Engineer: The target is a bacterial PsbP C-terminal domain-containing protein: MFKSKIRTNKLLQSLGILLILSCSTFAQERTWKTFSPDNGAWSILAPGIMKPDSEALESPSTKGSYSYNNSNGFFAVIYRDSPRRYVPWKPNYKAYYKKIRDDFVKAAKGQLLKDEEFSNGNWRGREIHIKIPSGRMTGRESQVNTTYRVERFRMFFHGKRFYLLLVVLPEDEINTPAIDNYLDSFVAK

The starting minibinder is: MTLEELLKSISKSTKNIFIIALFKGMARQYIYGANDDGKGDEKKKEEAIKEFKEMFKKYLKKAS

Analyst: All structures and binding effects here are computed predictions, and none has been measured.

Engineer: What do Phe23Ile and Gly33Asp do in the binder's second helix?

Analyst: Predicted affinity increases, making this the running best. Gly33 hardly reaches the target, whereas Asp33 lies against target Gly135 and Arg136 and forms a salt bridge with Arg149. Ile23 only grazes target Ala107, where phenylalanine packed. The charge pairing plausibly helps, but both replacements arrive together and the binder shifts.

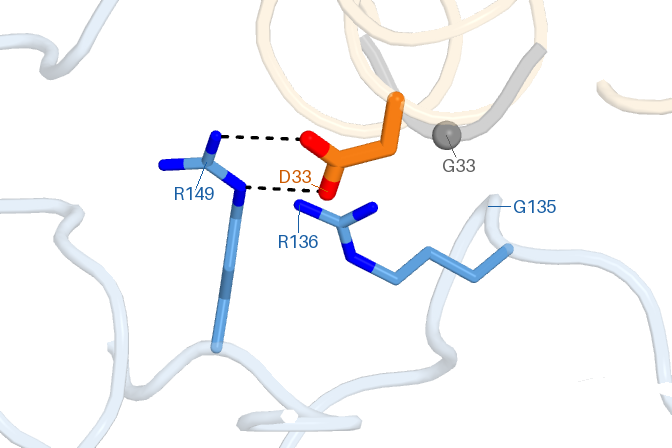
Gly33Asp near target Gly135, Arg136 and Arg149, with the old binder overlaid on the new pose, the old residue gray, the new orange and target residues blue. In every panel, a dashed line is a polar contact in that particular model; only those that persist from model to model count as bonds in the text.

Engineer: And Lys24Asp with Met55Val?

Analyst: The modelled interface deteriorates sharply, leaving no reliable placement. In the running best, Lys24 pairs with target Asp53, and Met55, in the third helix, rests on target Lys109 and Pro133. Aspartate could repel Asp53, and valine may be too short.

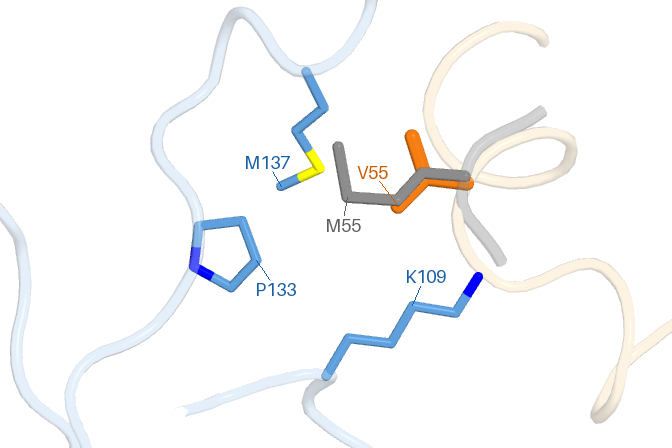
Met55Val with target Lys109, Pro133 and Met137.

Engineer: What about Ile23Leu and Met26Val?

Analyst: Predicted binding is essentially unchanged, so neither is kept. Leu23 remains marginal near target Ala107. Met26, also in the second helix, spans target Ala108, Ile132, Pro133 and Glu151, while valine keeps only Ile132, suggesting that the longer reach is dispensable.

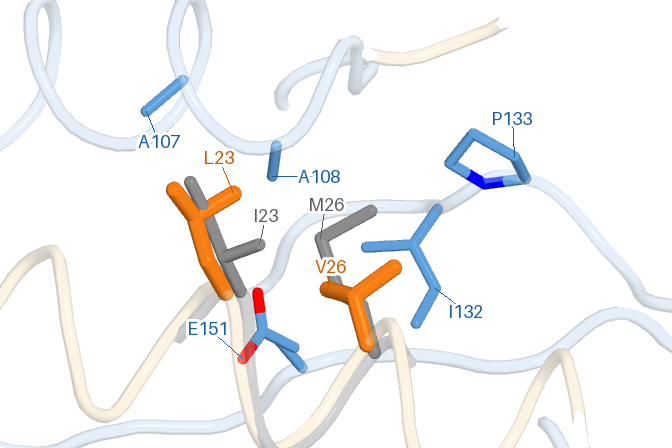
Met26Val and Ile23Leu with target Ala107, Ala108, Ile132, Pro133 and Glu151.

Engineer: How do Lys8Arg and Leu22Met fare?

Analyst: Predicted affinity holds about level, and the running best stays. Arg8, in the first helix, adds a salt bridge to the existing contact with target Glu55. Met22 retains leucine's contacts with target Phe104 and Glu151 and adds Ala107 and Ala108. These additions bring no evident benefit.

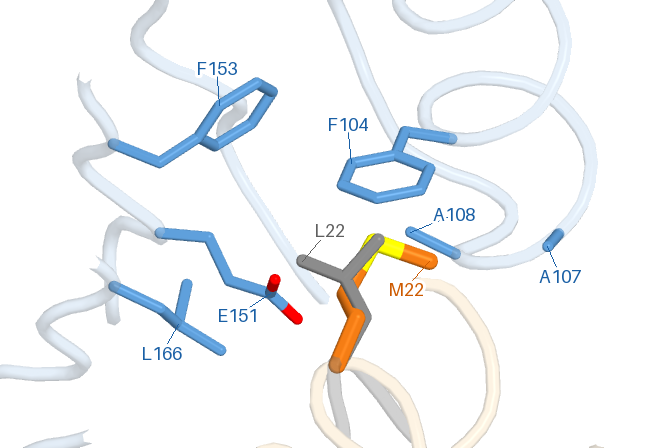
Leu22Met with target Phe104, Ala107, Ala108, Glu151, Phe153 and Leu166.

Engineer: Next, Met26Ile with Phe56Ser?

Analyst: This variant is predicted to bind more weakly and is dropped. Ile26 still meets target Ala108 and Ile132. In the third helix, Phe56 covers target Ala108 and Lys109, but small, polar serine makes no lasting contact. Since shortening position 26 was tolerated earlier, the missing ring is the likelier cause.

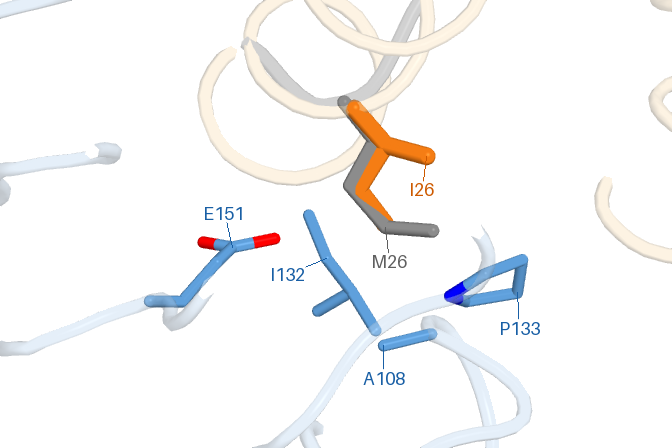
Met26Ile with target Ala108, Ile132, Pro133 and Glu151.

Engineer: And Ile19Met with Phe56Leu?

Analyst: Predicted binding is reduced, so both are discarded. Met19 adds target Asp103 to isoleucine's contacts with Phe104 and Ala107, but Leu56 loses hold of the target and the binder shifts. Hydrophobicity alone may be insufficient at position 56.

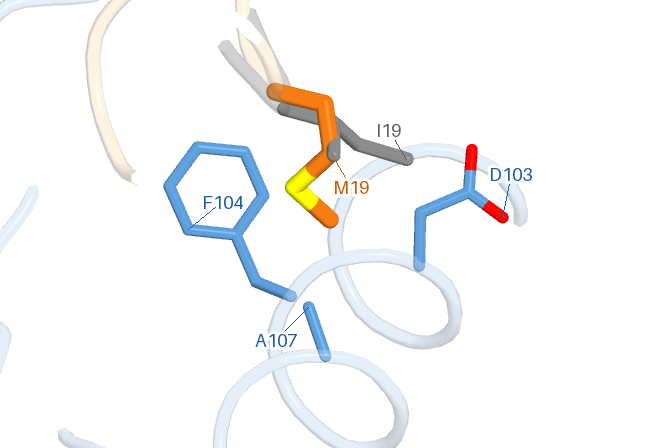
Ile19Met with target Asp103, Phe104 and Ala107.

Engineer: What happens with Ile23Leu and Lys24Arg?

Analyst: The modelled interface is about as good as before, and neither is adopted. Leucine, like isoleucine, just brushes target Ala107. Arginine preserves lysine's salt bridge to target Asp53, so either positive side chain appears to serve.

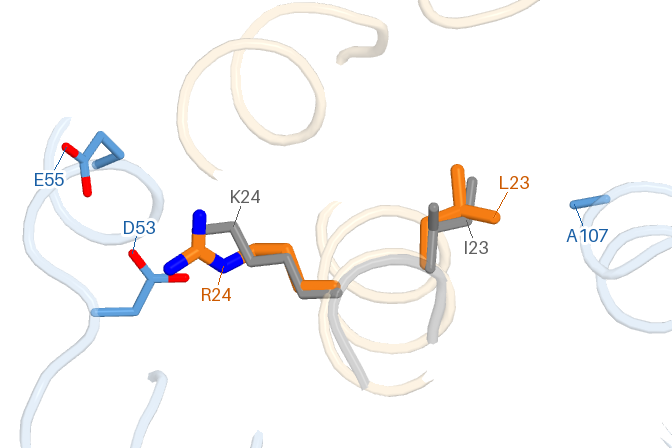
Lys24Arg and Ile23Leu with target Asp53, Glu55 and Ala107.

Engineer: How about Ala21Asp with Phe56His?

Analyst: Predicted affinity decreases steeply, and the running best stands. Ala21 sits against Ile78 on a target strand. Aspartate keeps that contact and hydrogen-bonds to target Ser65, but brings negative charge close to Asp53. His56 gives up the packing on target Ala108 and Lys109. Both could hurt.

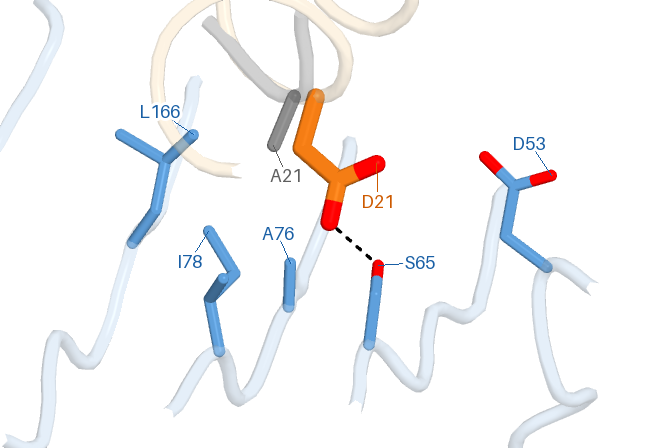
Ala21Asp with target Asp53, Ser65, Ala76, Ile78 and Leu166.

Engineer: And Met26Val with Tyr59Phe?

Analyst: This pair is predicted to bind more tightly and becomes the running best. Val26 keeps target Ile132, trades methionine's other packing for Phe104, and hydrogen-bonds through its backbone to Glu151. Phe59, in the third helix, rests on target Ala107 as tyrosine did. Valine brought no gain alongside Ile23Leu, so removing the tyrosine hydroxyl may matter, alone or in combination, though its contacts do not show why.

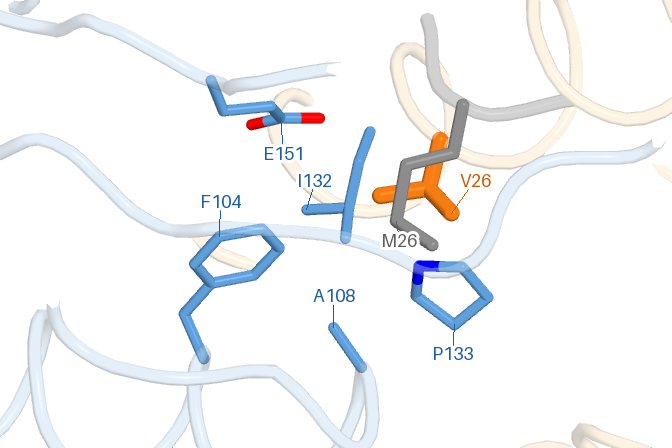
Met26Val with target Phe104, Ala108, Ile132, Pro133 and Glu151.

Engineer: What comes of Ala21Gly and Glu51Asn?

Analyst: Predicted binding barely moves, and neither is carried forward. Glycine loosens the contact with target Ile78, while Asn51 loses glutamate's faint touch on target Thr138. Neither original contact seems essential.

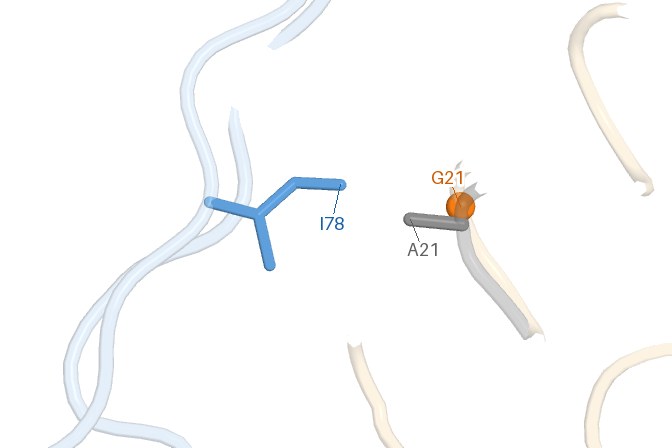
Ala21Gly with target Ile78.

Engineer: Then Leu22His with Tyr32Gln?

Analyst: The modelled interface improves, giving a new running best. Leu22 lies among target Phe104, Phe153, Leu164 and Leu166. Histidine instead packs against Phe104, Ala108 and Glu151, hydrogen-bonding to Glu151 and the Phe104 backbone. Gln32 meets target Ser71, as tyrosine did. A ring with polar nitrogens plausibly suits this partly polar site, although its effect is not isolated.

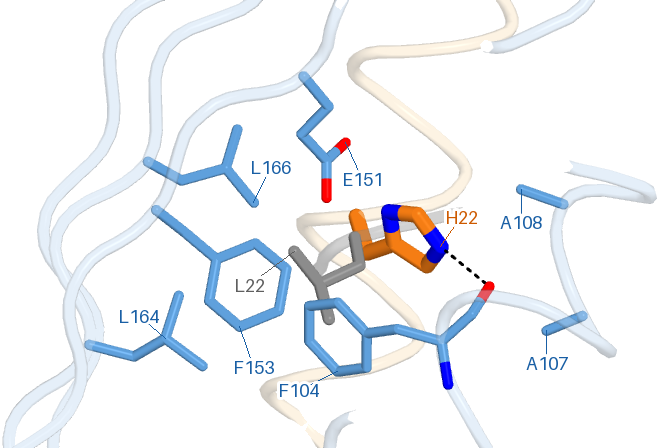
Leu22His with target Phe104, Ala107, Ala108, Glu151, Phe153, Leu164 and Leu166.

Engineer: What about Ile20Leu and Ala21Arg?

Analyst: Predicted binding is greatly reduced, so both are dropped. Position 20 stays peripheral, near target Asp53. Arg21 keeps alanine's contact with target Ile78, adding a salt bridge to Asp53 and hydrogen bonds to Ser65 and Ser67. Those contacts do not explain the loss. With aspartate also faring badly and glycine tolerated, position 21 may have little room for a larger, charged group.

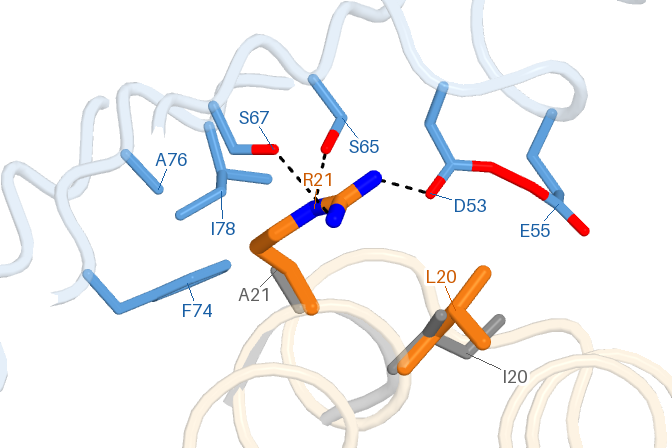
Ala21Arg and Ile20Leu with target Asp53, Glu55, Ser65, Ser67, Phe74, Ala76 and Ile78.

Engineer: And Phe18Met with Ala34Thr?

Analyst: The variant is predicted to bind far more weakly and is set aside. Phe18, early in the second helix, nestles among target Ile78, Tyr79, Arg80, Phe104, Phe162 and Leu164. Methionine moves toward target Arg101, Phe153 and Met155 as the binder shifts. Thr34 loses alanine's contact with target Gly135, and neighbouring Asp33 loses its hydrogen bond to target Ser134. Disruption at either end of the helix could be responsible.

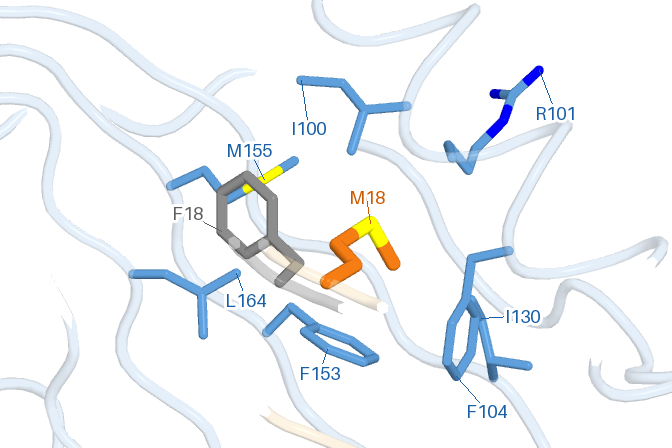
Phe18Met with target Ile100, Arg101, Phe104, Ile130, Phe153, Met155 and Leu164, with the old binder overlaid on the new pose.

Engineer: How do Phe18Ala and His22Leu compare?

Analyst: Predicted affinity decreases, leaving the running best in place. Ala18 reaches only target Ile100 and Phe162, probably underfilling the ring's pocket. Leu22 returns to its hydrophobic neighbours and forfeits histidine's hydrogen bonds. The fall is smaller than with Phe18Met and Ala34Thr, so side-chain size at position 18 cannot explain both results.

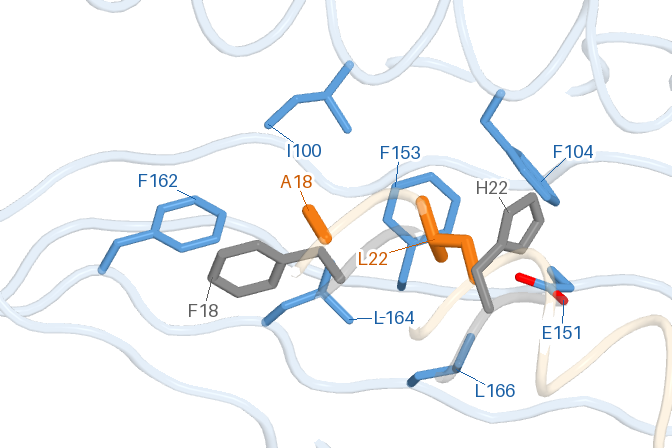
His22Leu and Phe18Ala with target Ile100, Phe104, Glu151, Phe153, Phe162, Leu164 and Leu166.

Engineer: And Lys24Ala with Tyr30Met?

Analyst: The modelled interface deteriorates severely, with no dependable binding position, and neither is kept. Alanine cannot make lysine's salt bridge to target Asp53, and methionine removes the ring lying along target loop residues Pro133, Ser134 and Gly135. Both variants lacking positive charge at position 24 lose their placement, which implicates that charge, though each carries another replacement.

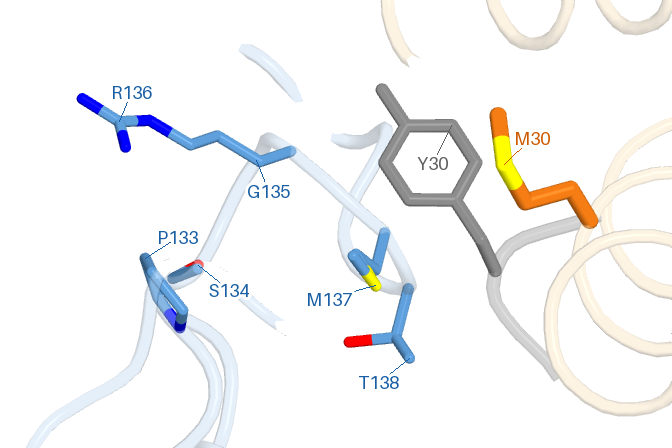
Tyr30Met with target Pro133, Ser134, Gly135, Arg136, Met137 and Thr138.

Engineer: Which design comes out best overall?

Analyst: The one carrying Phe23Ile, Gly33Asp, Met26Val, Tyr59Phe, Leu22His and Tyr32Gln. Its modelled interface is confident, and predicted binding is greatly improved over the start: MTLEELLKSISKSTKNIFIIAHIKGVARQYIQDANDDGKGDEKKKEEAIKEFKEMFKKFLKKAS

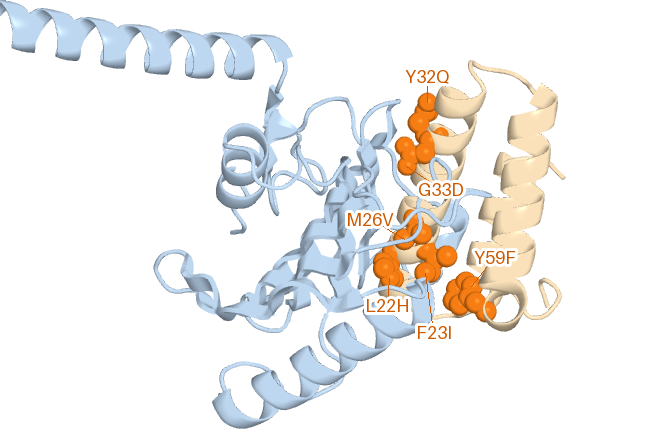
The whole final complex, with the target pale blue, the binder pale orange and side chains that differ from the start as orange spheres.

Engineer: What does this target want from a binder?

Analyst: The predictions favor an interface carried mainly by the second helix, with the caution that replacements always came in pairs. They favor phenylalanine at binder position 18 in the largely hydrophobic pocket, histidine at 22 beside target Phe104 and Glu151, and a small residue at 21. Charges should complement the target: lysine or arginine at 24 for Asp53, and aspartate at 33 for Arg136 and Arg149.

Valine suffices at 26, and Tyr30 is worth keeping against the target loop. Binder Gln29, never varied, hydrogen-bonds to target Asn69 and Arg149. In the third helix, the predictions favor Phe56 against target Ala108 and Lys109, and more tentatively Met55 and Phe59. They argue against charged residues at 21, removing the positive charge at 24, and replacing the phenylalanines at 18 and 56.